User: What is the target, and where does the binder sit?

Reply: It is an anti-anti-sigma regulatory factor from Methylomagnum ishizawai. The site is mostly helical, with nonpolar side chains among polar and charged ones.

User: Here is the target: MPIVVETLDNGTARLGVGSGMTIYEAAGLKADLLRAVAEHTELDIDLSEVAELDTAGLQLLVLAKREAVKAGHVLHLSGHSGPVREVLGLYRMESYFGDPVVLPAD

And the starting 85-residue minibinder: MSEVERKIERIEEYRRELEEALREGDLEGVEEVLEKLRDGLADLLLDDEYYSDDDDSERLRFLYRVDKVMDSALKFIRRVRRRLR

Backbone model:
Amino acid sequence: MPIVVETLDNGTARLGVGSGMTIYEAAGLKADLLRAVAEHTELDIDLSEVAELDTAGLQLLVLAKREAVKAGHVLHLSGHSGPVREVLGLYRMESYFGDPVVLPAD
Amino acid sequence: MSEVERKIERIEEYRRELEEALREGDLEGVEEVLEKLRDGLADLLLDDEYYSDDDDSERLRFLYRVDKVMDSALKFIRRVRRRLR
């Protein structure tokens, strides 16, 4: 799935990710995320289209946050889909990224 | 060995235990080991040292193995709990 970058009115870059954030997308997704984090001082990753997230995908989000902090850049996650909220809840990582997350309803 | 390597080995031990509990159909065992596996994996993913190693392919294969057994465990739990209701 292509990653789309746009610039919001406040200067934040917004990155849309595709429906799968799994081991199958990992290599391409890693390259795209790291490039976006390096190129933008403030980046919002829009997770609203994510239908599947596995542990490989989760580690890439953690890596992206880690790299943003090292660069002195700001990373936000937004639009958390049901699958994303479920995985974050499973690993108790809802607050790690610093964004509000509503826990999944059963 | 490093702390990250110890964490990985512990997770692999839990993975094997989870596979055994699944083979035995032991609901309580599956639930208990799955929780330990998830907690261990979350701890590993938040460890900064985990990201200092450049060997992506070995790490991805490890995560794939763990995800497969966790998926099996979750499906088993849902199936058994549906029958108990």
């Amino acid at each position: 799935m292509p990653i789309v970058v746009e610039t919001l009115d406040n200067g934040t870059a917004r990155l849309g990710v595709g429906s799968g954030m799994t081991i199958y997308e990992a290599a391409g997704l890693k390259a795209d995320l790291l490039r976006a984090v390096a190129e933008h001082t403030e980046l919002d990753i829009d997770l609203s289209e994510v239908a599947e997230l596995d542990t490989a995908g989760l580690q890439l989000l953690v890596l992206a946050k880690r790299e943003a902090v090292k660069a002195g850049h700001v990373l936000h996650l937004s639009g958390h889909s049901g699958p994303v909220r479920e995985v974050l809840g499973l690993y108790r990582m809802e607050s790690y990224f610093g964004d509000p997350v509503v826990l999944p309803a059963d | 060995m490093s702390e990250v390597e110890r964490k990985i080995e512990r997770i692999e031990e839990y993975r094997r235990e989870l596979e055994e509990a699944l083979r035995e159909g032991d609901l309580e065992g599956v639930e208990e080991v799955l929780e330990k596996l998830r907690d261990g994996l979350a701890d590993l993913l938040l460890d900064d040292e985990y990201y200092s190693d450049d060997d992506d392919s070995e790490r991805l294969r490890f995560l794939y193995r763990v995800d497969k057994v966790m998926d099996s465990a979750l499906k088993f739990i849902r199936r058994v709990r549906r029958r108990l209701r």

Reply: All structures and effects discussed here are computed predictions about the interface, not measurements.

User: Mutations are always in the binder. What about L41E+L60A? L41 packs against target T55 and Y91, and L60 against target I23 and A26.

Reply: Predicted affinity holds about steady, so the starting design remains the current lead. E41 packs on and hydrogen-bonds to Y91, perhaps offsetting lost packing elsewhere, while A60 keeps only I23.

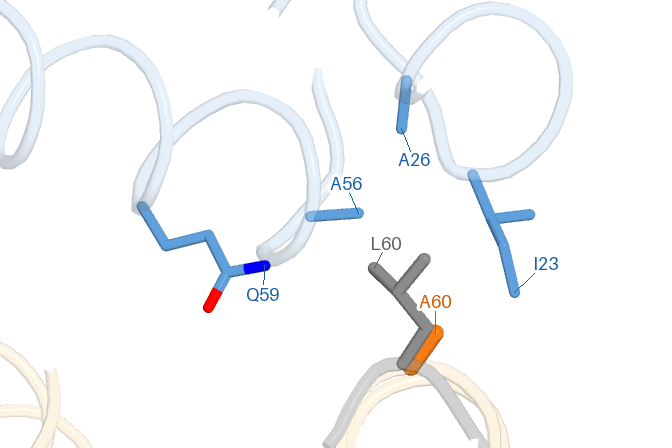
L60A beside target I23, A26 and A56, with the old side chain gray, the new one orange and target residues blue. Only one of the repeated predictions is pictured each time, with dashes for its possible hydrogen bonds; only those that persist from model to model count as bonds in the text.

User: And A42F+L46Y+Y51F+L63M? On the target, A42 touches Y91; L46 touches M93 and Y96; Y51 touches V62, L63 and R66; and binder L63 touches T55 and Q59.

Reply: Predicted affinity falls sharply. F42 shifts to M93, which Y46 and binder L45 both lose. F51 trades target L63 for Q59, and M63 keeps its partners. The added bulk may disrupt the fit, though no mutation is isolated.

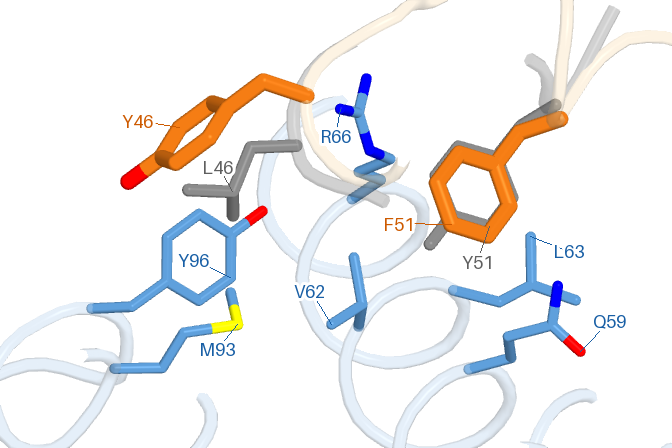
Y51F and L46Y near target V62, R66, M93 and Y96.

User: Y50 hydrogen-bonds to target Q59. D67, near target D54, hydrogen-bonds to the backbone and side chain of target T55. What does Y50F+D67Q do?

Reply: There is a large fall in predicted affinity. F50, lacking the hydroxyl, only grazes Q59. Q67 keeps the T55 bonds and removes a like-charge pairing, so the contacts explain little. Neutral glutamine may be a weaker acceptor than aspartate.

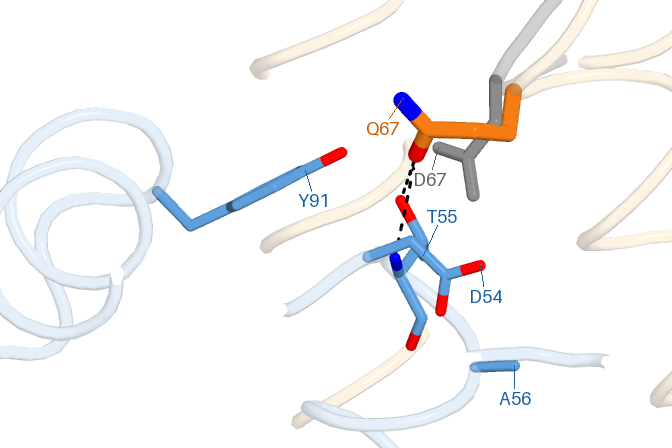
D67Q beside target D54, T55 and Y91.

User: How about A42V+D48P+Y50F+Y51L? D48 forms a salt bridge and backbone hydrogen bond with target R66, and the others touch Y91, Q59 and the V62 patch, respectively.

Reply: Predicted affinity is essentially unchanged. V42 stays on Y91, P48 merely packs on R66, and F50 and L51 rest on Q59. Since Y50F is tolerated here, D67Q looks the likelier cause of the previous fall.

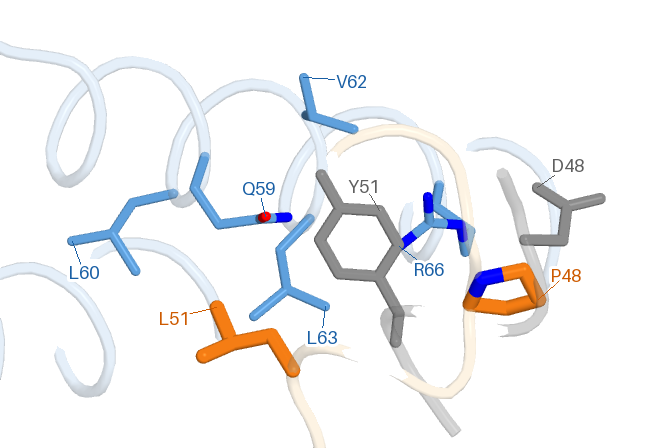
Y51L and D48P near target Q59, V62 and R66.

User: What of R38D+L41P+L45M+L63K? On the target, R38 touches L90, L41 touches T55 and Y91, and L45 touches L58 and M93, while binder L63 meets T55 and Q59.

Reply: Predicted affinity falls steeply, and the binder cannot be placed reliably enough to read contacts. Proline may distort the second helix, but the charge changes could also matter.

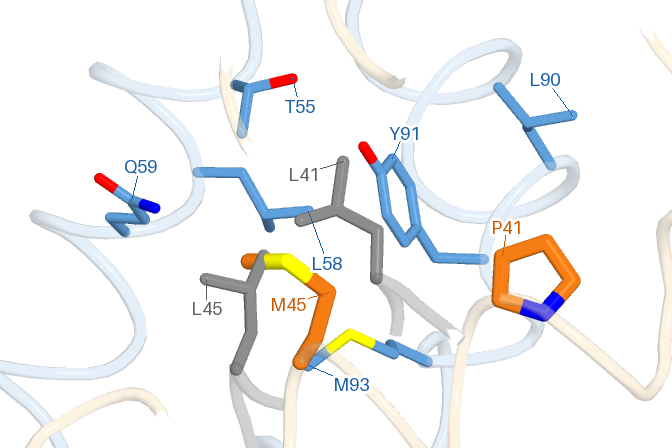
L45M and L41P with target T55, L58, Y91 and M93.

User: Y51 lies on target V62, L63 and R66, and D56 forms a salt bridge with target K30. What happens with Y51F+D56N?

Reply: This variant's predicted affinity falls. F51 keeps those contacts and adds Q59, while N56 scarcely reaches K30. Losing the charge pair or the tyrosine hydroxyl could be responsible.

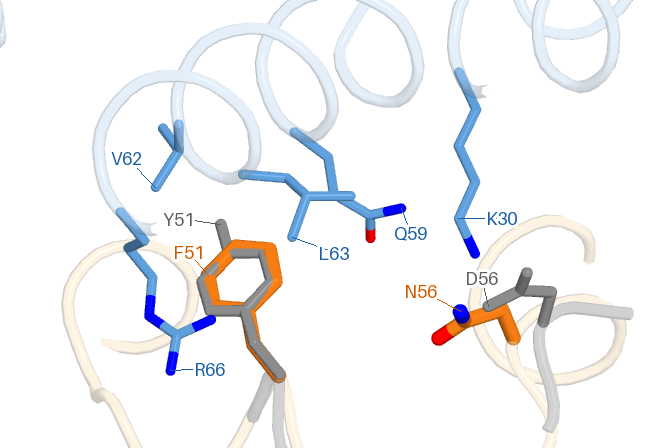
Y51F and D56N with target K30, Q59, V62 and R66.

User: And L46W+Y51I, replacing the leucine on target M93 and Y96 and the tyrosine on the V62 patch?

Reply: Predicted affinity falls a long way. W46 additionally reaches target V62, R66 and F97, while I51 trades R66 for Q59. More contact need not mean a better fit: tryptophan may crowd the site, or β-branched isoleucine may suit its helix poorly.

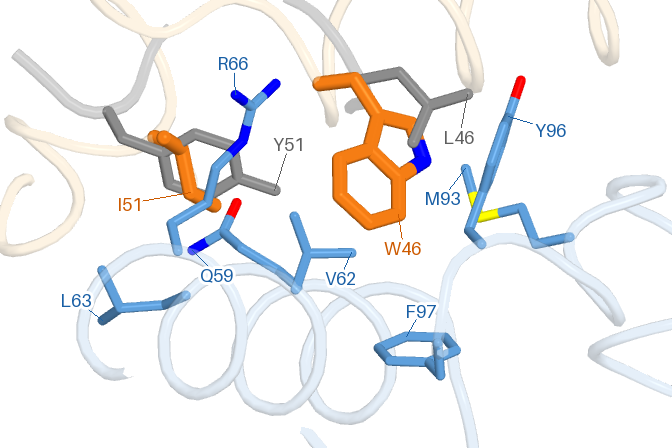
L46W and Y51I among target V62, R66, Y96 and F97.

User: What about Y51L+D54A? Y51 covers target V62, L63 and R66, while binder D54, in a loop, has no consistent contact.

Reply: Predicted affinity rises, making this the current lead. L51 packs on target Q59, V62 and L63. A54 packs on Q59 and hydrogen-bonds to it through the backbone, and binder L45 gains contacts too. Smaller side chains may let the binder settle closer, despite losing the K30 salt bridge.

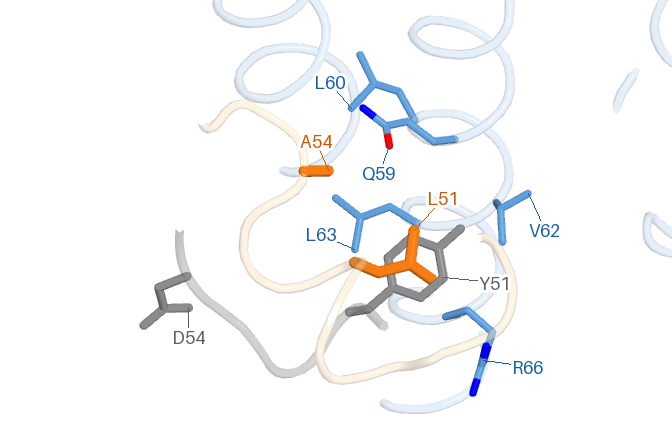
Y51L and D54A around target Q59, V62 and L63.

User: In this lead, L41 touches target Y91, and binder L63 touches target T55, A56 and Q59. How does L41F+L63N fare?

Reply: Predicted affinity rises again, and both mutations carry forward. F41 spans T55 and Y91, while N63 only brushes its neighbors. The ring plausibly fills that space better, though the effects are not separated.

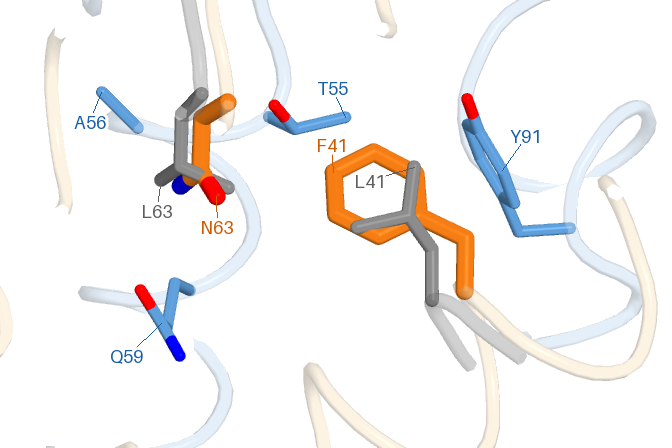
L63N and L41F by target T55, A56, Q59 and Y91.

User: Neither E58 nor K68 holds a lasting target contact. What does E58L+K68E change?

Reply: Predicted affinity hardly moves, so the current lead stands. Neither replacement engages the target, which probably explains it.

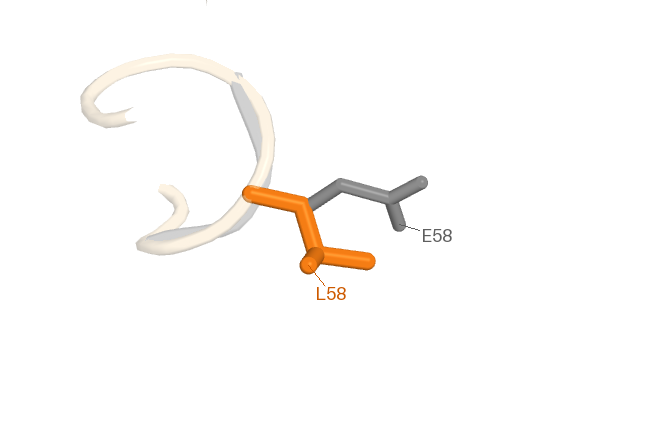
E58L, with no target residue close enough to draw.

User: And E12R+S52E? E12 has no regular target contact, and S52 grazes target K30 and R66.

Reply: Predicted affinity stays level. R12 finds no partner, and E52 only skims K30, apparently too loosely for a useful salt bridge.

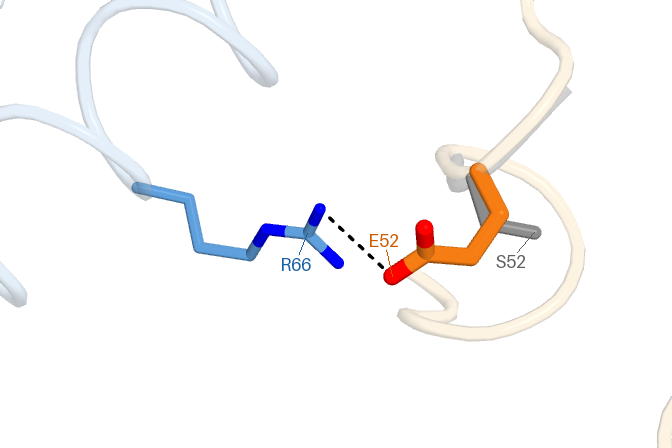
S52E near target R66.

User: What about L34F+S52E+D55G+R85Q? L34 and R85 lack stable contacts, S52 is marginal, and D55 packs and forms a salt bridge with target K30.

Reply: Predicted affinity rises, and this becomes the current lead. F34 reaches target L90, while E52, G55 and Q85 touch little or nothing. Binder A54 and L45 gain backbone hydrogen bonds to target K30 and Q59, respectively. The new ring and a more flexible loop are plausible contributors.

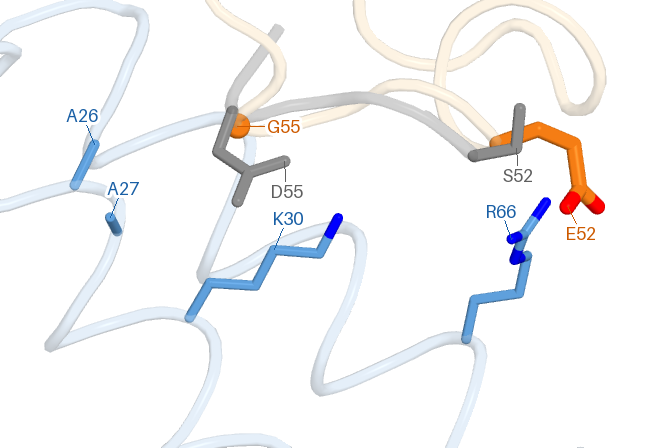
D55G and S52E near target A26, K30 and R66.

User: D56 now just grazes target K30, and D67 still hydrogen-bonds to target T55. What does D56Q+D67I do?

Reply: It brings a steep fall in predicted affinity. Q56 has no steady partner, and I67 packs on T55 but cannot hydrogen-bond through its side chain, which is the likelier cost.

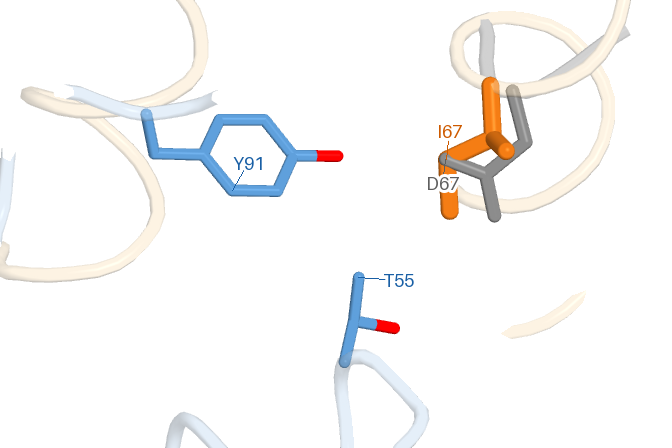
D67I by target T55 and Y91, with the old binder superimposed on the new pose.

User: How about F41I+A42L? Both residues touch target Y91, and F41 also touches T55.

Reply: Predicted affinity falls. I41 loses T55, and L42 moves onto M93, which binder L45 and L46 both lose. Leucine at 42 may be displacing its neighbors.

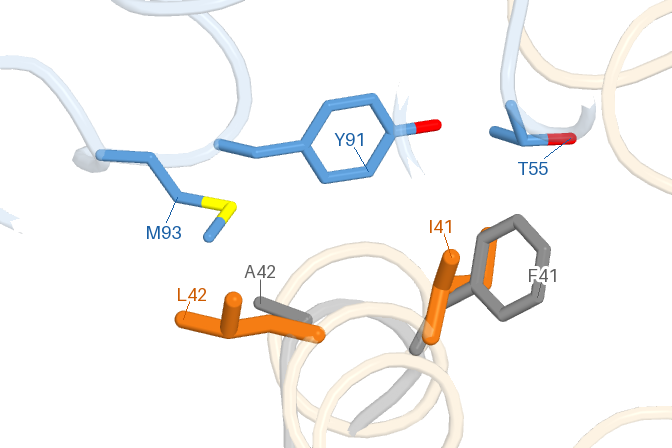
F41I and A42L against target T55, Y91 and M93.

User: And A42F+L46W+D48W+D67G? On the target, A42 meets Y91; L46 meets V62, M93 and Y96; D48 pairs with R66; and D67 bonds to T55.

Reply: Predicted affinity falls heavily. F42 adds target L58, W46 leaves V62 and M93, W48 only packs on R66, and G67 nearly loses T55. Crowding and lost polar bonds could both contribute.

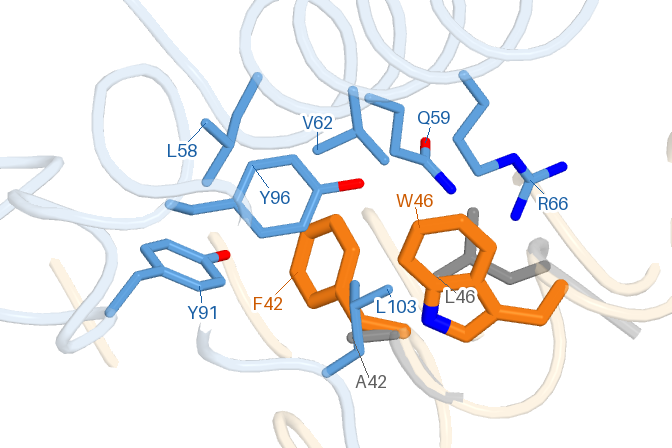
L46W and A42F near target L58, R66, Y91 and Y96, with the old binder overlaid on the new pose.

User: L45 packs on target T55, Q59 and M93, with a backbone bond to Q59, and D67 bonds to T55. What about L45V+D67W?

Reply: The fall in predicted affinity is large. V45 retains only packing on Q59. W67 spreads over target D54, T55, L90 and Y91 without the hydrogen bonds, and that coverage apparently cannot repay the losses.

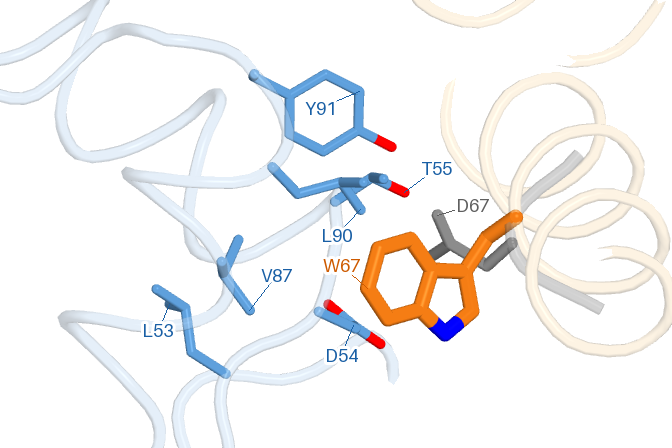
D67W among target D54, T55, L90 and Y91.

User: Which design is best overall?

Reply: The current lead, carrying L34F+L41F+Y51L+S52E+D54A+D55G+L63N+R85Q. Its predicted affinity is far above the start's, and its interface is modelled with confidence.

Its sequence is: MSEVERKIERIEEYRRELEEALREGDLEGVEEVFEKLRDGFADLLLDDEYLEDAGDSERLRFNYRVDKVMDSALKFIRRVRRRLQ

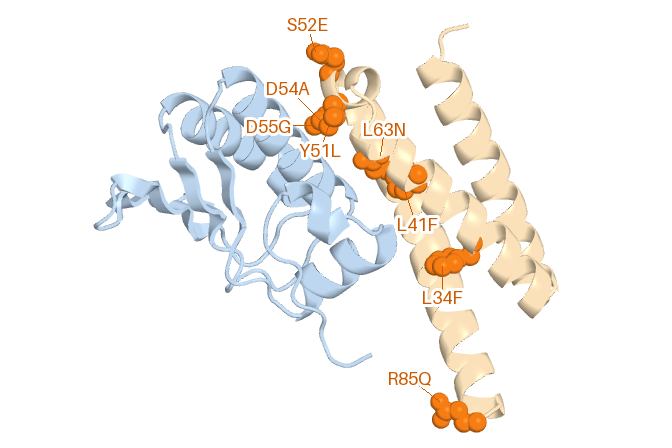
The final complex, with the target pale blue, the binder pale orange and side chains that differ from the start as orange spheres.

User: What does this target want from a binder?

Reply: The predictions favor fitted nonpolar packing with a polar anchor, although mutations always came in groups, so individual roles are inferred. Binder F34 and F41 put rings on target L90 and Y91. Binder L45, L46 and L51 supply medium-sized side chains over target Q59, V62, M93 and Y96. Small residues at binder 54 and 55 accompany backbone bonding to target K30.

Binder D67 appears to be the anchor at target T55, despite the nearby negative charge: every variant replacing it has far lower predicted affinity. The salt bridges to target K30 and R66 look more negotiable.

The predictions argue against anything larger than valine at binder 42, aromatics at 46, shortening L45 and proline at 41. Extra contacts seem to help only when they preserve the surrounding fit.